The target is the copper chaperone PCu(A)C from Alphaproteobacteria, or possibly one domain of it: MTMLARFGAALLALAALSGPALADGPVTVTAAWARAGAPTAKAGAAFLTVTNTGAEPDRLVSAQTPVADKAELHTHLMDNGVMKMRAVDSIDVAPGAPVTLKPGGLHVMLMGLKQPLTEGSRFPVTLTFDKAGAVTVEVTVQGAAAMGPAH

The starting design is an 84-residue minibinder: ESEIEKKIRRIARLANKALRLIKELEGDSEELKNEVFERFKSKINLLADVKEFYRDDDNDIIEVEFEYGGKTYSLYATPEDEDD

Predicted complex (target, then binder):
């Protein structure tokens, strides 16, 4: 498998920078991206896809990143006719179909950004799962109008 | 600074102002806070086609998704985002 092996070369670079704590279990996180924000913004959102190839369900229970004071798992909802966002306790990751965090849906909310999210920059996010433990991925900041990760 | 960068800055400033005004109405009716929220959505619609306009009352954040030139943009505003 040449594409996965060379795709793994980019992932290997990320893994080397992240250290030995990579989770090797059935839960993987891919396609991690964010939109560039306004230069003075102190909040942003990251998006990603979680795949569980194991036999047992897992749950994404938290996120953290050195680039923000706080990261939360969030969703969008309607409350008394007003469109709102709020935190969720966890995101179920059932075996099989991937779970995609995307604009307008579930997302990792970044609060208290130390620097604005600038197109072309990269930053780490550590996702913690009930069973798989901590998984660290590199988020790539795309343009302000991006609809998905870079290919 | 490009036209879209100028527009993003203007929209962010309006969203930040809405959020700060809503914070000042802490203790007032939810109806009054919603009215301010909707009035600022209308102001932002004068600059770009607002598709989604959300607030997070727990974290003091407003999300704006708008369409301009056939592309969809998003931004997140907090009270601390002022142009300074």
């Amino acid at each position: 498998m040449t594409m996965l092996a060379r795709f793994g070369a980019a992932l290997l670079a990320l893994a080397a920078l992240s250290g030995p704590a990579l989770a090797d279990g059935p839960v993987t996180v891919t396609a991690a991206w964010a939109r560039a924000g306004a230069p003075t913004a102190k909040a942003g959102a990251a998006f990603l896809t979680v795949t569980n190839t194991g036999a047992e369900p897992d749950r994404l229970v938290s996120a953290q990143t050195p680039v923000a004071d706080k990261a939360e798992l969030h969703t969008h909802l309607m409350d008394n006719g007003v469109m709102k966002m709020r935190a969720v306790d966890s995101i179920d990751v059932a075996p099989g179909a991937p779970v995609t965090l995307k604009p307008g849906g579930l997302h990792v909310m970044l609060m208290g950004l130390k620097q604005p999210l600038t197109e072309g920059s990269r930053f780490p996010v550590t996702l913690t799962f009930d069973k798989a433990g901590a998984v660290t991925v590199e988020v790539t900041v795309q343009g302000a109008a991006a609809m998905g990760p870079a290919h | 600074e490009s036209e879209i960068e100028k527009k993003i800055r203007r929209i962010a400033r309006l969203a930040n102002k809405a959020l700060r005004l809503i914070k000042e109405l802490e203790g007032d009716s939810e109806e009054l806070k919603n009215e301010v929220f909707e009035r600022f959505k209308s102001k932002i619609n004068l600059l770009a086609d607002v598709k989604e306009f959300y607030r997070d009352d727990d974290n003091d954040i407003i999300e704006v998704e708008f369409e301009y030139g056939g592309k969809t943009y998003s931004l997140y505003a907090t009270p601390e985002d002022e142009d300074d």

The site centers on target methionines M85, M109 and M111, flanked by H76 and the small residues A43, G44 and A45. The binder's first strand pairs with the target's backbone at M83 and M85, while its other strands lay side chains across this largely nonpolar surface. Target R35, K42, E72 and K84 supply charges around it.

All structures and outcomes here are computed rather than measured, and real binding may differ. Each mutant carries swaps in the binder and is compared with the parent, the best design so far.

## Mutant 1: I61A, E63Y, T72S

How do I61A, E63Y and T72S change affinity for the target?

Prediction: They probably lower it sharply, so the parent stays.

On the parent's second strand, I61 rests against target M85, M109 and M111, and E63 hydrogen-bonds to target H76. Binder T72, on the third strand, only grazes the site. The mutant cannot be placed reliably on the target. Lost nonpolar bulk and a lost polar partner are both plausible causes, but this mutant cannot separate them.

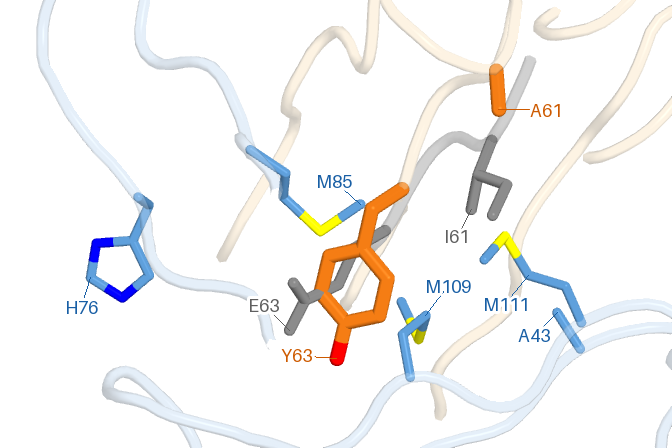
E63Y and I61A near target H76, M85, M109 and M111, with old side chains gray, new ones orange and target residues blue. Each close-up shows one of several predicted models, with close polar atoms joined by dashes; the discussion ignores those that don't recur across predictions.

## Mutant 2: K6R

Suppose your budget covers only mutants that improve binding. Does K6R qualify?

Prediction: It doesn't; expected binding is flat, and the swap is dropped.

This first-helix position keeps its positive charge, and neither side chain engages the target steadily. Binder E82 picks up contacts with target T40 and K42, without evident benefit.

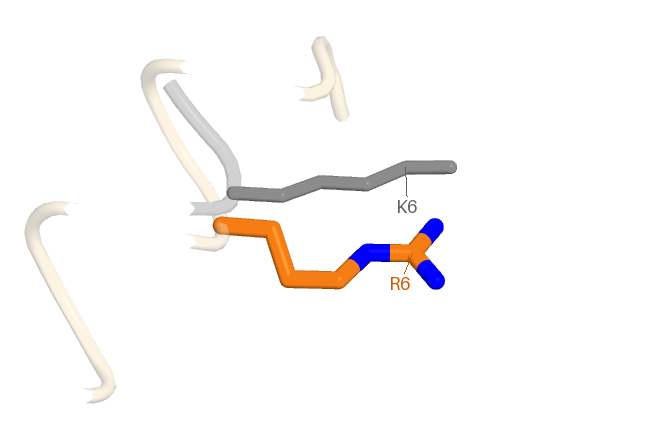
K6R, with no target residue close enough to draw.

## Mutant 3: E65D

True or false: E65D makes the design a weaker binder.

Prediction: False; modelled binding barely shifts, and the parent stays.

On the binder's second strand, E65 forms a salt bridge with target R35. The shorter aspartate loses it. The bridge seems dispensable, although new contacts from binder N59 and E82 may compensate.

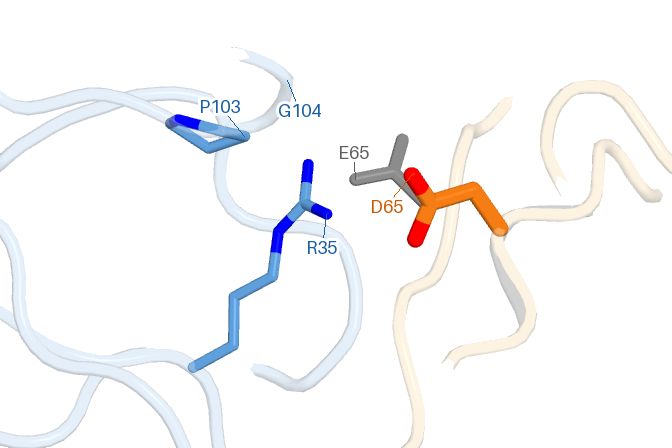
E65D beside target R35, P103 and G104.

## Mutant 4: R20K, L46E, S74T

Do R20K, L46E and S74T cost us anything in binding?

Prediction: No cost; computed binding holds. With no gain either, the swaps are left behind.

Binder positions 20 and 46 lie on the helices, without lasting target contact before or after. On the third strand, T74 keeps serine's hydrogen bond to target R35 and also leans against that residue. A small side chain with a hydroxyl appears sufficient here.

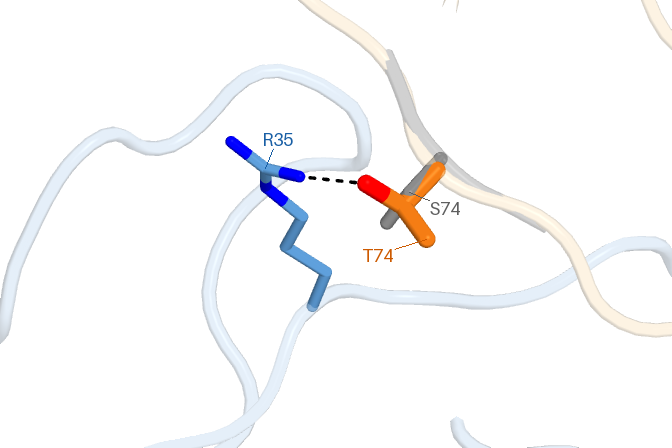
S74T beside target R35.

## Mutant 5: E67S

How does E67S change affinity?

Prediction: It probably leaves it unchanged, so the parent stays.

Neither glutamate nor serine at this second-strand position has a steady target partner, which may be why removing the charge matters so little.

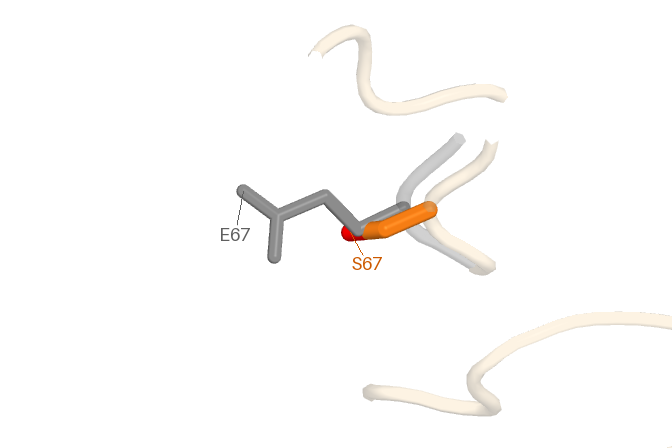
E67S, with no target residue near enough to show.

## Mutant 6: S74E

Does S74E earn a place in a budget reserved for better binders?

Prediction: It doesn't; predicted binding goes down, and serine stays.

The hydrogen bond from binder S74 to target R35 gives way to a salt bridge and added side-chain contact. That looks attractive, so the contacts do not explain the loss. Perhaps glutamate is too large here, or too costly to strip of water.

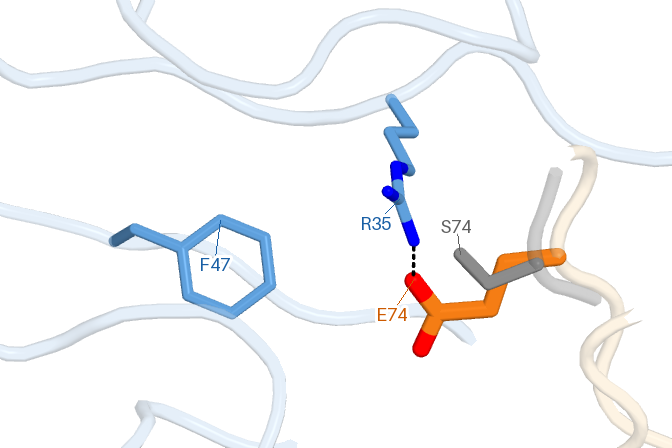
S74E near target R35 and F47.

## Mutant 7: N59E, E65R, D81F

True or false: N59E, E65R and D81F together weaken binding.

Prediction: True; the mutant is expected to be weaker and is set aside.

In the binder's loops, position 59 loses its hydrogen bond to target E72 and its contact with M111, while position 81 trades a hydrogen bond to the target's K42 backbone for contact with target M111 and G112. Binder R65 puts a positive charge near target R35, replacing a salt bridge. The whole binder shifts, so blame cannot be assigned to one swap.

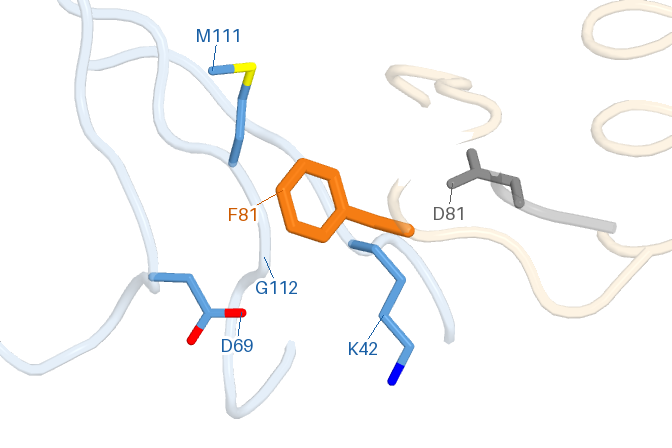
D81F near target K42, M111 and G112, with the old binder laid onto the new pose.

## Mutant 8: E63S, E65Y, S74H

Is there a binding cost to E63S, E65Y and S74H?

Prediction: Yes, modelled binding drops, and the parent stays.

Binder S63 still touches target M85 but lacks the hydrogen bond to H76. Binder Y65 merely brushes target R35, while binder H74 retains a hydrogen bond to it. Since mutant 3 tolerates losing the salt bridge at 65, suspicion falls on the lost bond at 63 or the bulk of the new rings.

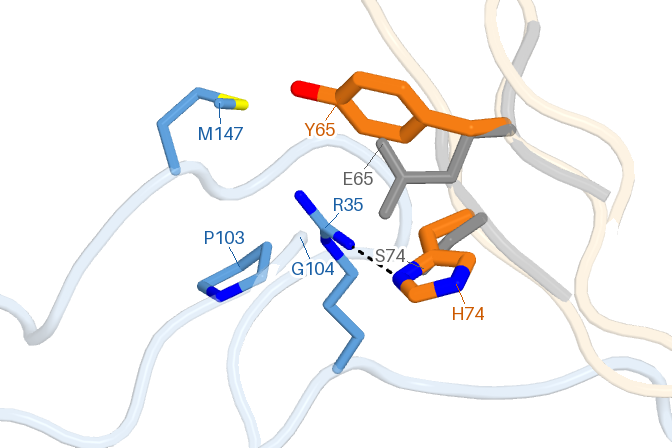
S74H and E65Y near target R35, P103, G104 and M147.

## Mutant 9: F53L, Y54F, E63L

What do F53L, Y54F and E63L do to affinity?

Prediction: They probably lower it, and none is kept.

On the binder's first strand, position 53 still only skims target M83, and F54 preserves tyrosine's contacts with target H76, M83, K84 and M85. Binder L63 meets target M85 but cannot hydrogen-bond to H76, a plausible cause that this combination does not isolate.

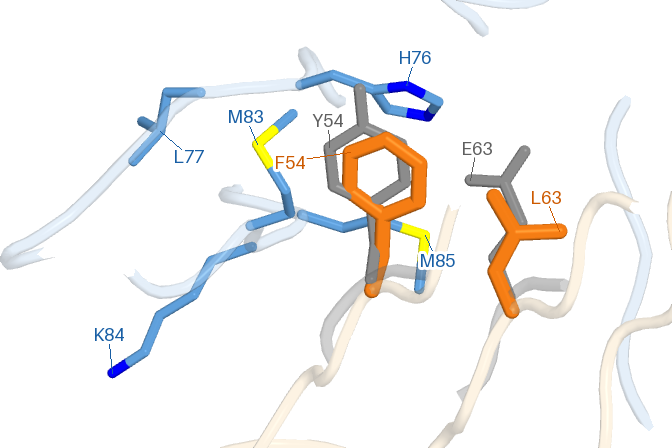
Y54F and E63L near target H76, M83, K84 and M85.

## Mutant 10: E38K, E63Y, T72S

If only improved binders are worth making, do E38K, E63Y and T72S qualify?

Prediction: They don't; computed binding falls, and the parent stays.

On the binder's second helix, K38 newly reaches target V82 and the backbone of N80. Binder Y63 keeps contact with target M85 but loses the H76 bond, and binder S72 remains peripheral. Mutant 1 shares E63Y and T72S yet fares far worse, suggesting that I61A is damaging, though E38K might also soften the loss here.

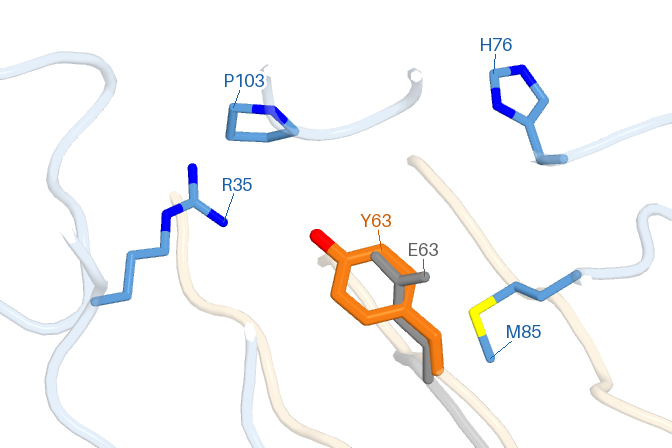
E63Y among target R35, H76, M85 and P103.

## Mutant 11: I61E, Y73M, E80A

True or false: I61E, Y73M and E80A make a weaker binder.

Prediction: True; it is predicted to be much weaker and is discarded.

In the parent, Y73 on the third strand lies against target A144 and A145, and the binder's loop residue E80 hardly reaches target K42. No dependable binding arrangement emerges for the mutant. Forcing a charge at binder position 61 against the target's methionines is a likely problem, although the other swaps may contribute.

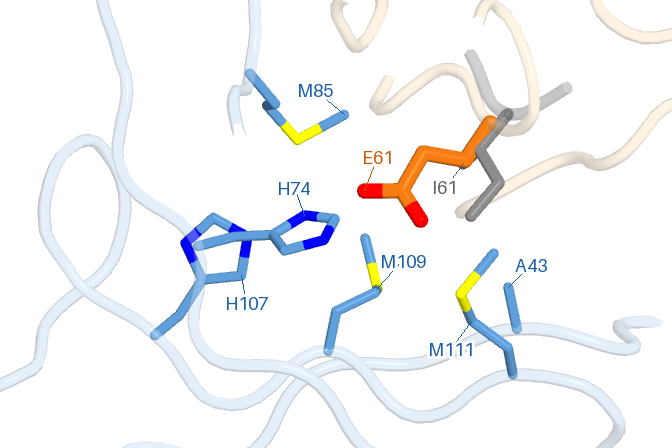
I61E near target M85, M109 and M111.

## Mutant 12: Y76L

Does Y76L cost us any binding?

Prediction: Yes, a loss is expected, so tyrosine stays.

On the binder's third strand, Y76 covers target A43, G44, A45 and M109. Leucine keeps these contacts except the one with A45. Small residues leave a shallow surface, which a broad ring probably covers better than a shorter, branched side chain.

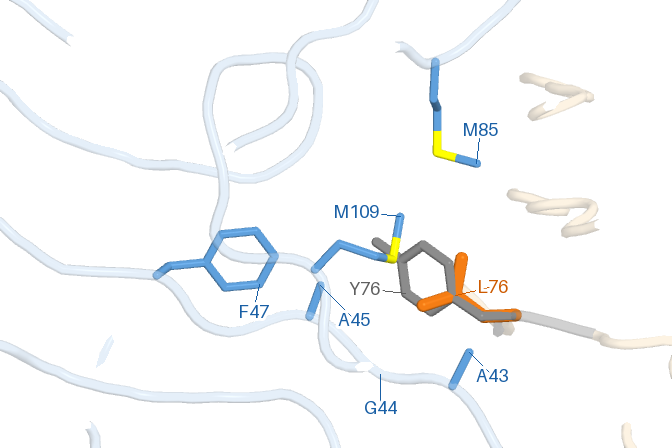
Y76L against target A43, G44, A45 and M109.

## Mutant 13: E63Q

How does E63Q change affinity?

Prediction: It probably lowers it, so glutamate stays.

Glutamine preserves both the hydrogen bond to target H76 and the contact with M85, so lost contacts cannot explain this result. The side chains are similar in size, which suggests that the negative charge itself matters. That fits every other replacement at binder position 63, since all are uncharged.

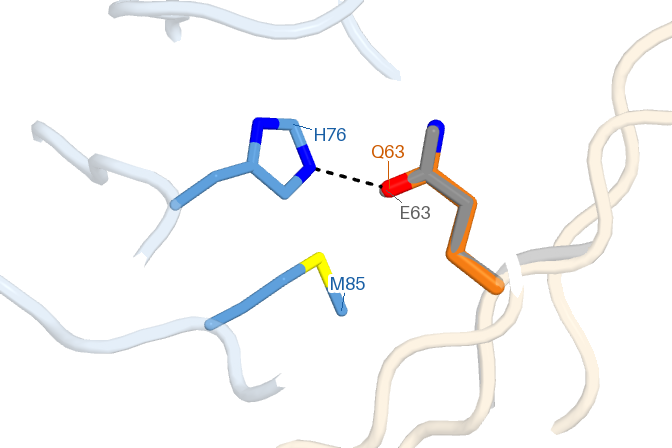
E63Q beside target H76 and M85.

## Mutant 14: S29N, E63F, T72S

On a budget for binding gains alone, do S29N, E63F and T72S make the cut?

Prediction: They don't; modelled binding declines, and the parent stays.

Binder loop position 29 has no lasting target contact in either form, and position 72 stays on the fringe. Binder F63 touches target M85 but offers neither a charge nor a hydrogen bond to H76. Nonpolar contact seems a poor substitute for glutamate here.

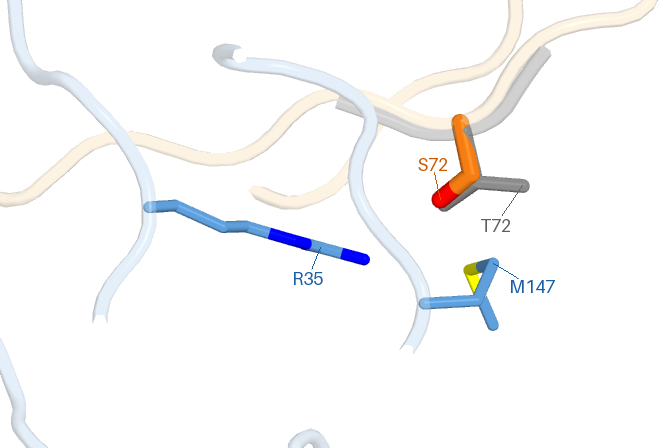
T72S near target R35 and M147.

## Mutant 15: Y68H

True or false: Y68H weakens binding to the target.

Prediction: False; computed binding becomes much stronger, and this mutant is the new parent.

Neither ring at this second-strand position contacts the target steadily. Elsewhere, binder D57 gains a salt bridge with target R86 and binder D81 meets target T40, while binder N59 lets go of target E72 and M111. The gain belongs to this lone swap, but the contacts do not clearly explain its size. It may act indirectly, through how the binder folds or sits.

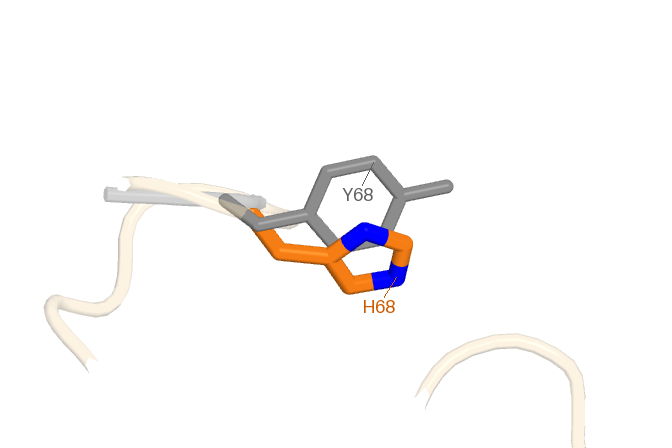
Y68H, with no target residue close enough to appear.

## Mutant 16: N16K, F37H, F53Q

Do N16K, F37H and F53Q cost the new parent any binding?

Prediction: No, it is expected to gain binding, and all three swaps are kept.

On the binder's second helix, H37 settles against target V82, a contact F37 no longer holds in this parent. Binder position 16, on the first helix, still has no steady partner, and position 53 still grazes target M83. Binder E30 regains a salt bridge with target K84 and binder E52 meets target M83. Against that, the bridge to target R86 disappears and binder D56 approaches the like-charged target E72. No single swap can take the credit.

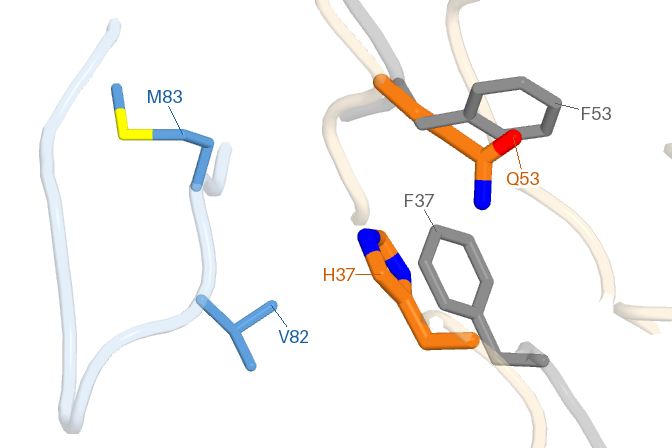
F37H and F53Q near target V82 and M83.

## The resulting design

The best design overall carries N16K, F37H, F53Q and Y68H. Its interface is modelled with confidence, and it is predicted to bind far better than the start.

Its sequence is: ESEIEKKIRRIARLAKKALRLIKELEGDSEELKNEVHERFKSKINLLADVKEQYRDDDNDIIEVEFEHGGKTYSLYATPEDEDD

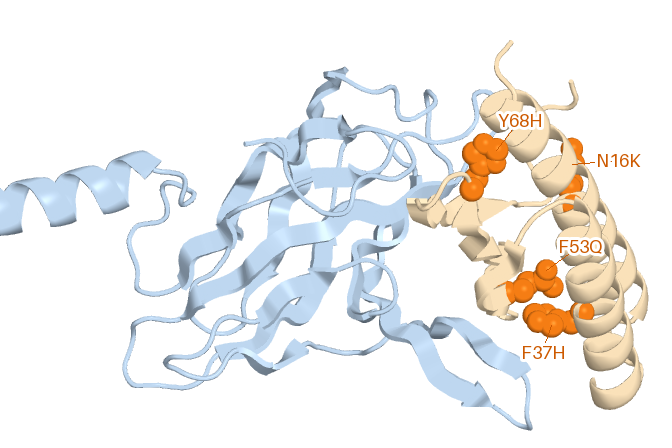
The whole final complex, with the target pale blue, the binder pale orange and side chains that differ from the start as orange spheres.

## What this target wants

The predictions favor a binder that preserves its central strand contacts. Binder R55 pairs with the target's backbone at M83 and M85, beside an aromatic ring at binder position 54. Position 61 appears to need a substantial nonpolar side chain, such as isoleucine, against the target's methionines. Single swaps support glutamate at 63 facing target H76, and tyrosine at 76 over target A43 to A45. At 74, serine or threonine suits target R35.

The predicted gains come from outside that center: histidine at binder position 68, then K16, H37 and Q53 as a group. The predictions argue against removing the charge at 63, trading the ring at 76 for leucine, or putting glutamate at 74, even though it makes a salt bridge. On the evidence of combined swaps, they also disfavor shrinking or charging position 61.